# Designing a minibinder against a Myxococcota OmpA-like domain

A surface that mixes exposed hydrophobic side chains with charged and polar groups poses a chemical problem: a binder must cover the greasy parts without stripping water from polar atoms for which it offers no partner. The site studied here, on an OmpA-like domain-containing protein from Myxococcota, was such a surface. All structures and binding outcomes below came from a structure prediction model, not from experiments.

Target sequence: MTKRWIGCALALTGLFAMACGGSESPPPQQAPPPQPVVQQAPPCAEQWVHMPMLITFPTSGTEIDSQNREILREMVRTAQARTDIRRVRVEGHTDTCGNELNNMMLSQNRAVAVMNELVMMGVPREMLETMGHGSTQPRANESCGQHQTLSEQSNRRVEFTLLVCR

Starting binder sequence: DDDDDDDEDKKIILKLLAKFYKVNIEKVLKKVVKNKKKRKKMAKEALKDFKKDMKAALKTGDFDAVEDTQLKHLEAFDKKVLK

Structure prediction before any mutation:
Amino acid sequence: MTKRWIGCALALTGLFAMACGGSESPPPQQAPPPQPVVQQAPPCAEQWVHMPMLITFPTSGTEIDSQNREILREMVRTAQARTDIRRVRVEGHTDTCGNELNNMMLSQNRAVAVMNELVMMGVPREMLETMGHGSTQPRANESCGQHQTLSEQSNRRVEFTLLVCR
Amino acid sequence: DDDDDDDEDKKIILKLLAKFYKVNIEKVLKKVVKNKKKRKKMAKEALKDFKKDMKAALKTGDFDAVEDTQLKHLEAFDKKVLK
């Protein structure tokens, strides 16, 4: 009487089907992102302020070309003259054309691409946060047709919001 | 007296907004207009009009007026070039 035990079938991922039973050596657990840097300090009235500037993108793209990189560098240079900026929110957007799930992912990837450029330009990473909004906040009407106008392209953007301390 | 600081902030914002507008219109012109001298002339004229309207919008202190001005100029440039 041989009882076939299906315990090995619980290893559903084909790669570790070798591990029968509950033997686990978990990988090192990820530490939560550190950076409790915000524990100050001076009493101030914090206020979120929208910047009237944006970086635009080609359809489906996250690449930051040399012209947009130059714009970002100028923004960093002018912001470094200030001492009242506590945080920078980098907010990604897409146009209203195409798949909604892809648009949410694309908007987040755009925000991350811009954040990475800002870090390389000397912005402390702990000051930065990213948000992807997908297509939920269009600036311009769209035909979703053949010709991409500048008005429609302005939906494909990254915007910035600053937390300033007074 | 805060007037000097307010004017300086408006000058900086205008410079950055003009740079954003220039980059966007030059990308379109490069696709549509082959002649480099003509592209530079069209960009220069569009920028002049943009800076004039944006300077007025910045004086209002109204954030929506600045955004509407930016969108208005993008739309006007699209119409001009798509003909």

The 83-residue minibinder met the target through its helices 1 and 3. Each design was made from the best one so far, called the baseline, and compared with it. Mutations always refer to the binder.

## 1. K19F+E75N

K19 lay against target E70 and I71, forming a salt bridge with E70, while binder E75 touched target S151. Predicted affinity was about the same, and the baseline stayed. F19 kept the packing without the salt bridge, and N75 hydrogen-bonded to S151. Binder D78 lost some hydrogen bonds, so gains and losses may have cancelled.

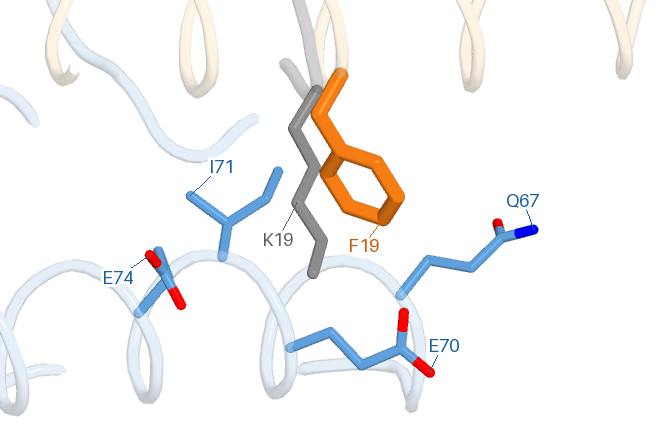
K19F beside target E70 and I71, with the old side chain gray, the new one orange and the target's residues blue. Dashes in these pictures mark polar contacts in a single prediction; a bond that most other predictions lack is treated as absent in the text.

## 2. D78V

D78 hydrogen-bonded to target T149 and S151 and to the backbone of L150 and S151. The design was predicted to bind worse and was dropped. The model could not place it reliably, probably because valine's side chain cannot accept hydrogen bonds from this loop.

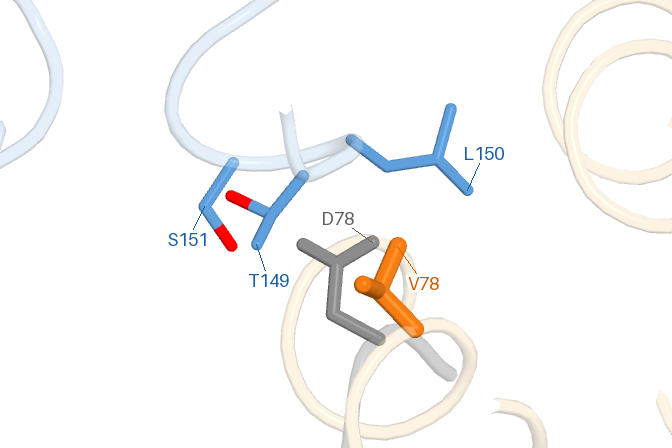
D78V, overlaid on the baseline pose, near target T149, L150 and S151.

## 3. K19F+V23K

K19 paired with target E70, and V23, a helical turn away, touched target Q67. The score did not separate this design from the baseline, which remained. F19 covered target E70, I71 and E74, while K23 took over the salt bridge to E70. Moving the charge apparently made an even trade.

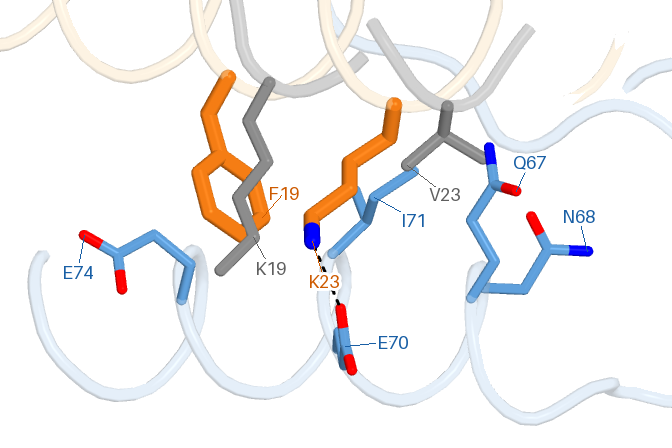
K19F+V23K with target Q67, E70, I71 and E74.

## 4. F63N

F63 rested on target H50, M51 and P52. Predicted binding was essentially unchanged, so the mutation was not kept. N63 replaced the packing with a hydrogen bond to the H50 backbone, suggesting that the ring was dispensable.

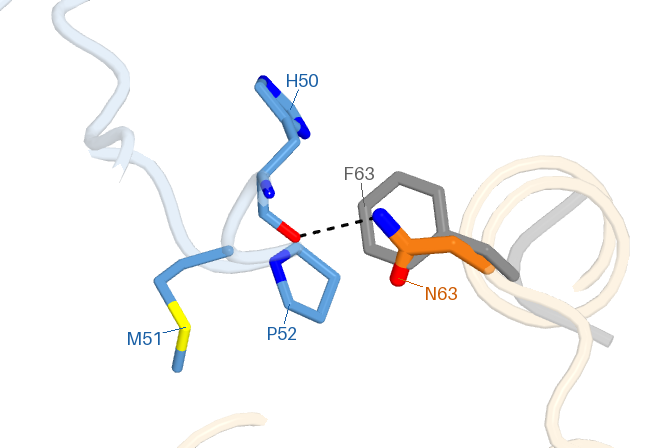
F63N next to target H50, M51 and P52.

## 5. F63E

The same phenylalanine, lying across target H50 to P52, became glutamate. This design was superior by the score and became the baseline. E63 touched only H50. A long, acidic side chain may suit an exposed histidine, although no salt bridge appeared.

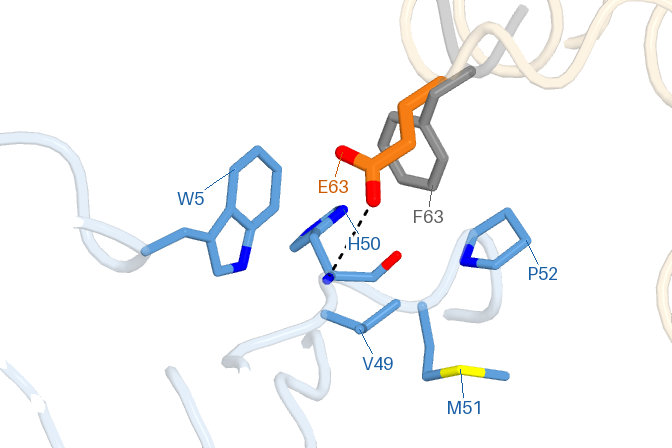
F63E with target V49, H50, M51 and P52.

## 6. D5G

D5, near the binder's N-terminus, had no persistent contact with the target. Predicted affinity held level, and aspartate stayed. G5 made no steady contact either, consistent with a position then outside the interface.

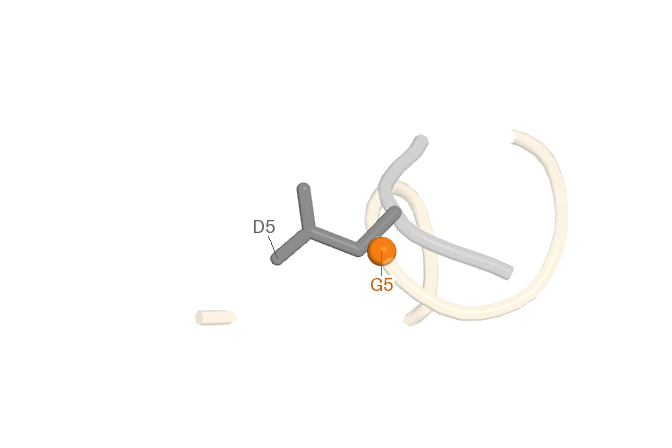
D5G, with no target residue near enough to draw.

## 7. D9Y+D78L

D9 formed a salt bridge with target R82, and D78 hydrogen-bonded to the backbone of target L150. Predicted affinity was far lower, and the pair was discarded. No dependable binding mode emerged. Each mutation removed a carboxylate from a polar partner, so either or both could have been responsible.

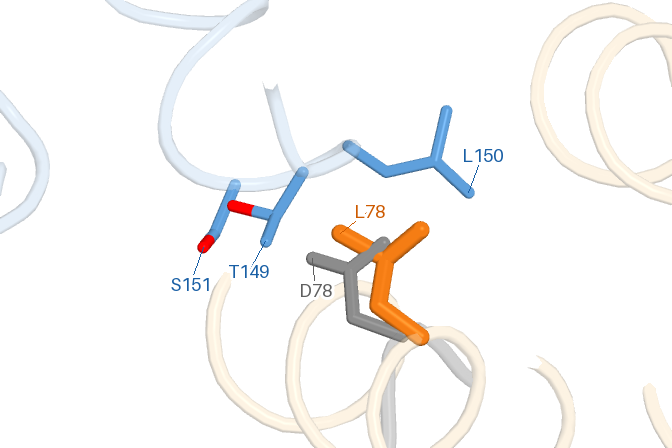
D78L, superimposed on the baseline pose, beside target T149, L150 and S151.

## 8. E63D+E67D

E63 touched target H50, and binder E67 formed a salt bridge with target R139. The design was inferior by the score, so both glutamates stayed. D63 only grazed H50, and position 67 exchanged its salt bridge for a backbone hydrogen bond with R139. Aspartate keeps the charge but is one methylene shorter, suggesting that reach mattered at one or both positions.

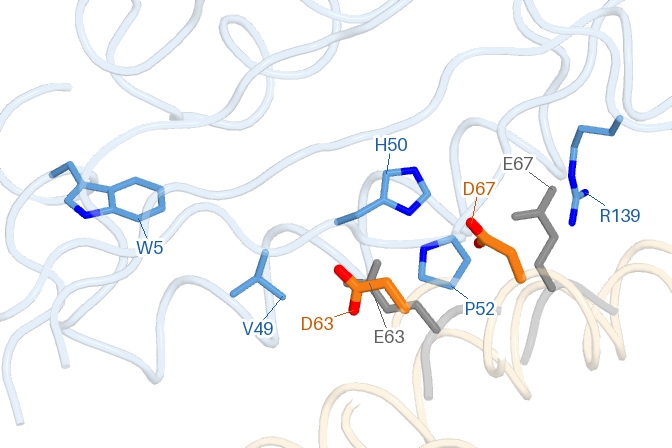
E63D+E67D with target H50, P52 and R139.

## 9. K19N

K19 stretched along target E70 and I71. With asparagine, the binder was predicted to bind worse, and the baseline stood. Its placement became uncertain. Since the uncharged phenylalanine had been tolerated, the likely cost was losing nonpolar surface against I71.

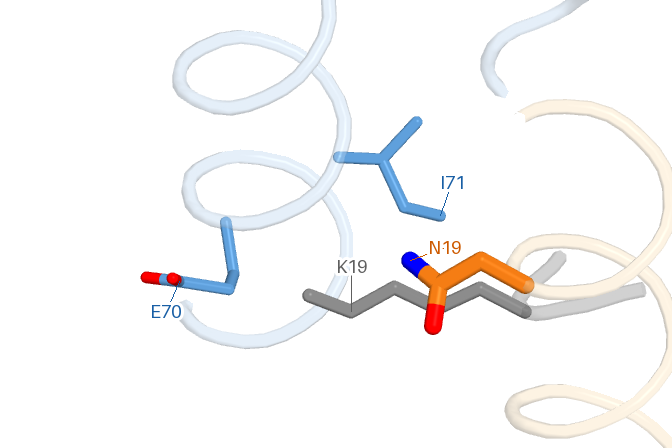
K19N beside target E70 and I71.

## 10. L17R+N24G

L17 sat against target P52 and M53, while N24 brushed target T56 and L150. The pair was far inferior by the score and was rejected. The model found no convincing arrangement for the complex. Arginine brings charge to a hydrophobic patch and glycine tends to destabilize helices, but their effects could not be separated.

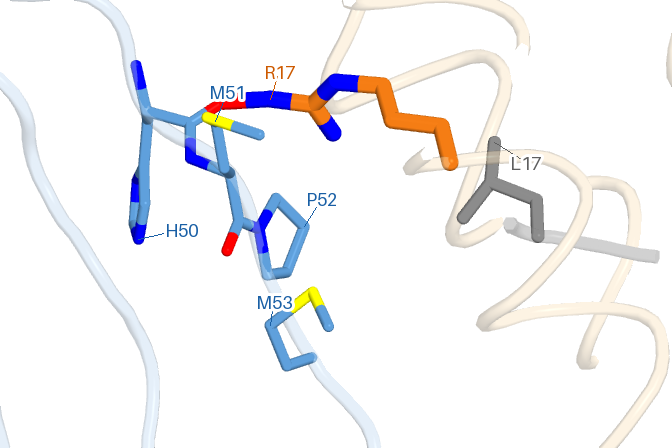
L17R near target P52 and M53.

## 11. K19F+Q70I

K19 contacted target E70 and I71, and binder Q70 hydrogen-bonded to target R139. Predicted affinity was higher, and both mutations entered the baseline. F19 covered the same residues as the lysine, while binder I70 lightly touched target P52 and L54. More nonpolar surface may have helped. K19F had made no net difference with other partners, which hinted at a role for Q70I, but that mutation was never tested alone.

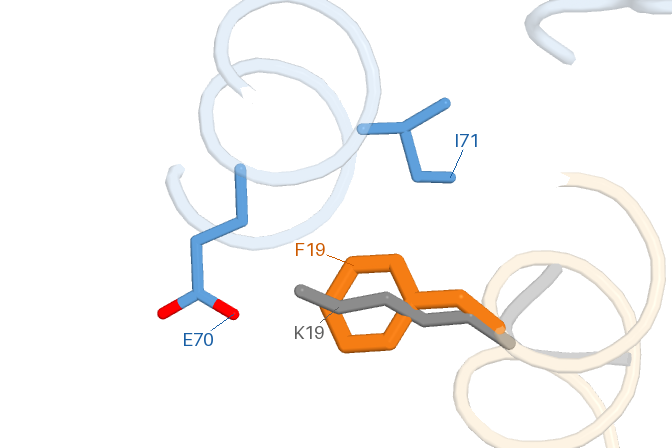
K19F with target E70 and I71.

## 12. D78E

D78 lay against target T149 and L150, hydrogen-bonding to S151 and the loop backbone. Glutamate was predicted to bind worse and was not adopted. E78 held on to L150 but lost T149 and S151. The extra methylene probably pushed the carboxylate out of register with the loop.

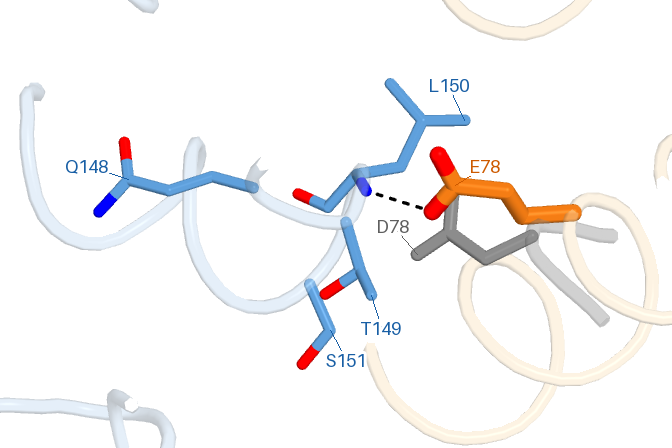
D78E beside target T149, L150 and S151.

## 13. I12F+L71M

I12 touched target T78, and binder L71 touched target A140 and S151. This design was predicted to bind far better and became the baseline. F12 nestled among target M51, T78, A79, R82 and L162, while M71 contacted S151 and S154. The ring plausibly filled a largely hydrophobic recess between helix and sheet, though neither mutation was isolated.

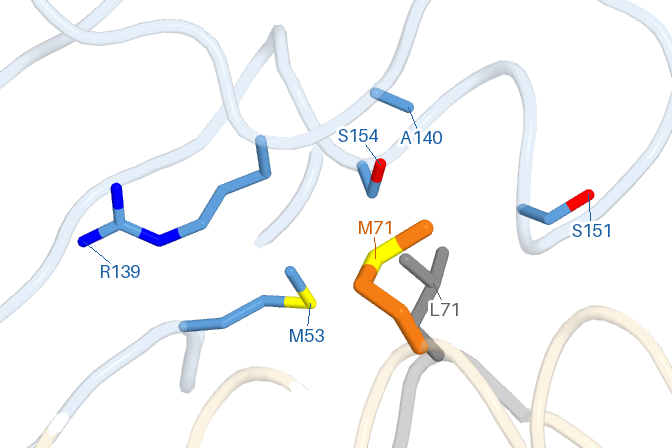
L71M among target R139, A140, S151 and S154.

## 14. F20A

F20 pressed against target M53, L54 and T56. Predicted affinity was higher with alanine, which was carried forward. A20 contacted target L54 and I71, binder L17 regained target P52 and M53, and binder Y21 reached L54. Removing the ring may have let helix 1 settle more comfortably, improving its neighbors' packing.

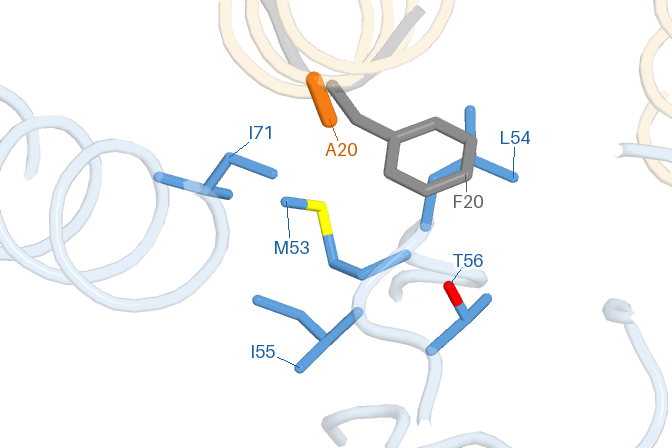
F20A with target M53, L54, T56 and I71.

## 15. D9E

D9 touched target V49 and formed salt bridges with R82 and R166, close to the like-charged D84. The design was inferior by the score, leaving the baseline in place. E9 kept all the same partners, so the contacts did not explain the decline.

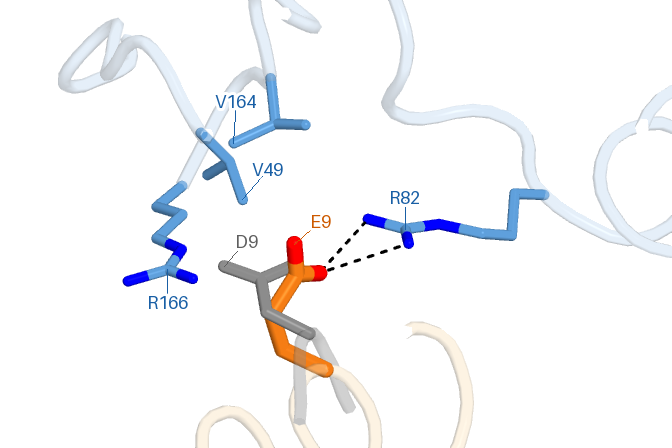
D9E near target V49, R82 and R166.

## 16. E8M

E8 made only glancing contact with target R82. Predicted affinity scarcely moved, and glutamate was retained. M8 lay against R82, but this added contact, probably at the exposed rim, brought no evident benefit.

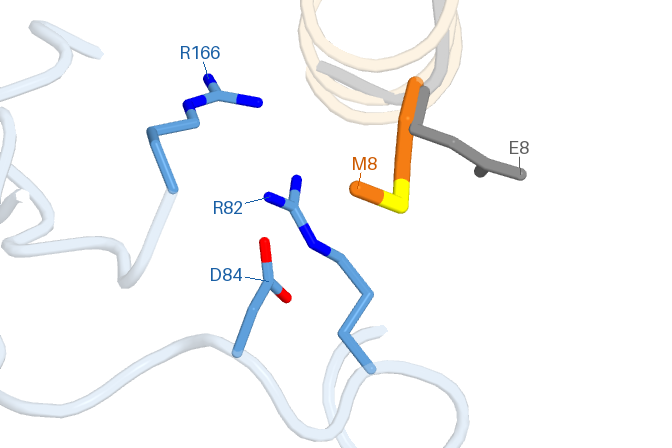
E8M with target R82, D84 and R166.

## 17. D9G+D78N

D9 bridged target R82 and R166, while D78 hydrogen-bonded to the target's T149–S151 segment. The design was predicted to bind far worse and was set aside. G9 lost its salt bridges, and N78 touched L150 without any of the hydrogen bonds. Asparagine resembles aspartate in shape but is a weaker acceptor. Polar anchors on both helices were lost together, so the cost could not be assigned to either.

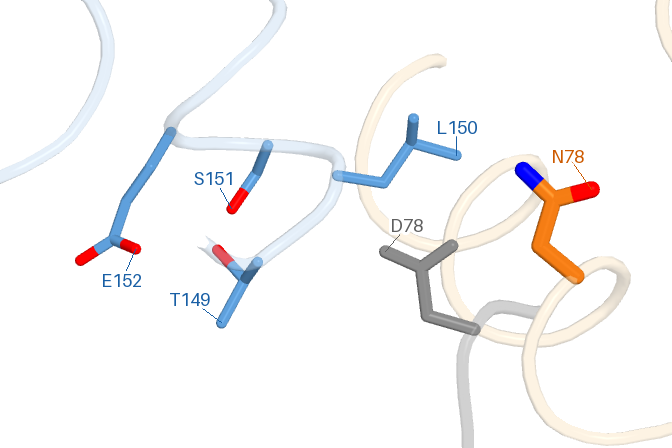
D78N beside target T149, L150 and S151.

## 18. D78E

D78, still hydrogen-bonded to target T149, S151 and the loop backbone, was again changed to glutamate, now in the newer baseline. Predicted affinity was lower, and aspartate stayed. E78 kept only the hydrogen bond to the L150 backbone, again suggesting that the right charge could not make up for the extra length.

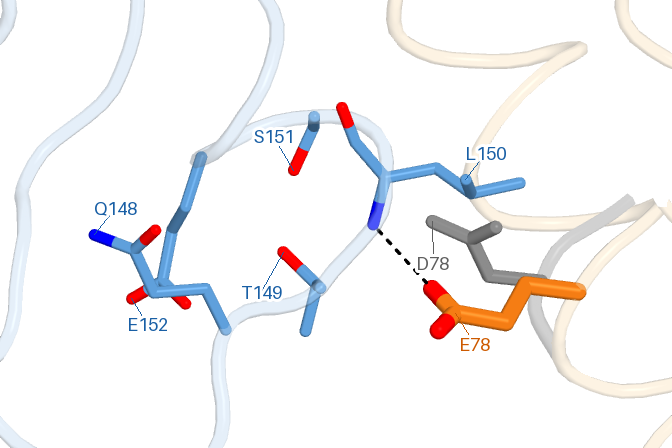
D78E with target T149, L150, S151 and E152.

## The final design

The best was design 14, carrying I12F+K19F+F20A+F63E+Q70I+L71M. It was predicted to bind far better than the starting binder, with a confidently modelled interface.

Final binder sequence: DDDDDDDEDKKFILKLLAFAYKVNIEKVLKKVVKNKKKRKKMAKEALKDFKKDMKAALKTGDEDAVEDTIMKHLEAFDKKVLK

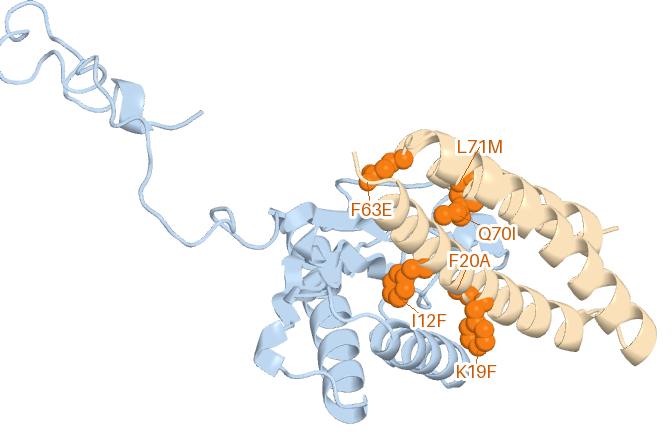
The final complex, with the target pale blue, the binder pale orange and side chains that differ from the start as orange spheres.

## What this target wants from a binder

The predictions favored a hydrophobic face on helix 1 held between polar anchors. Binder F12 occupied the recess by target M51 and L162, L16 and L17 covered the region around target M53, and F19 lay on target I71. Position 20 did better with alanine than phenylalanine. On helix 3, binder I70 and M71 were favored within pairs of mutations, while L74 and F77 covered target L150.

The preferred anchors were aspartate at binder position 78, accepting hydrogen bonds from target T149 to S151, and aspartate at position 9, facing target R82 and R166. Glutamate was favored at binder position 63, beside target H50, and at position 67 it reached target R139.

The predictions argued against replacing either anchoring aspartate, even with glutamate, against shortening the two glutamates together, and against a small polar residue at position 19. They also disfavored combining a charge at position 17 with glycine at position 24. Throughout, fit and reach appeared to matter more than simply adding contact.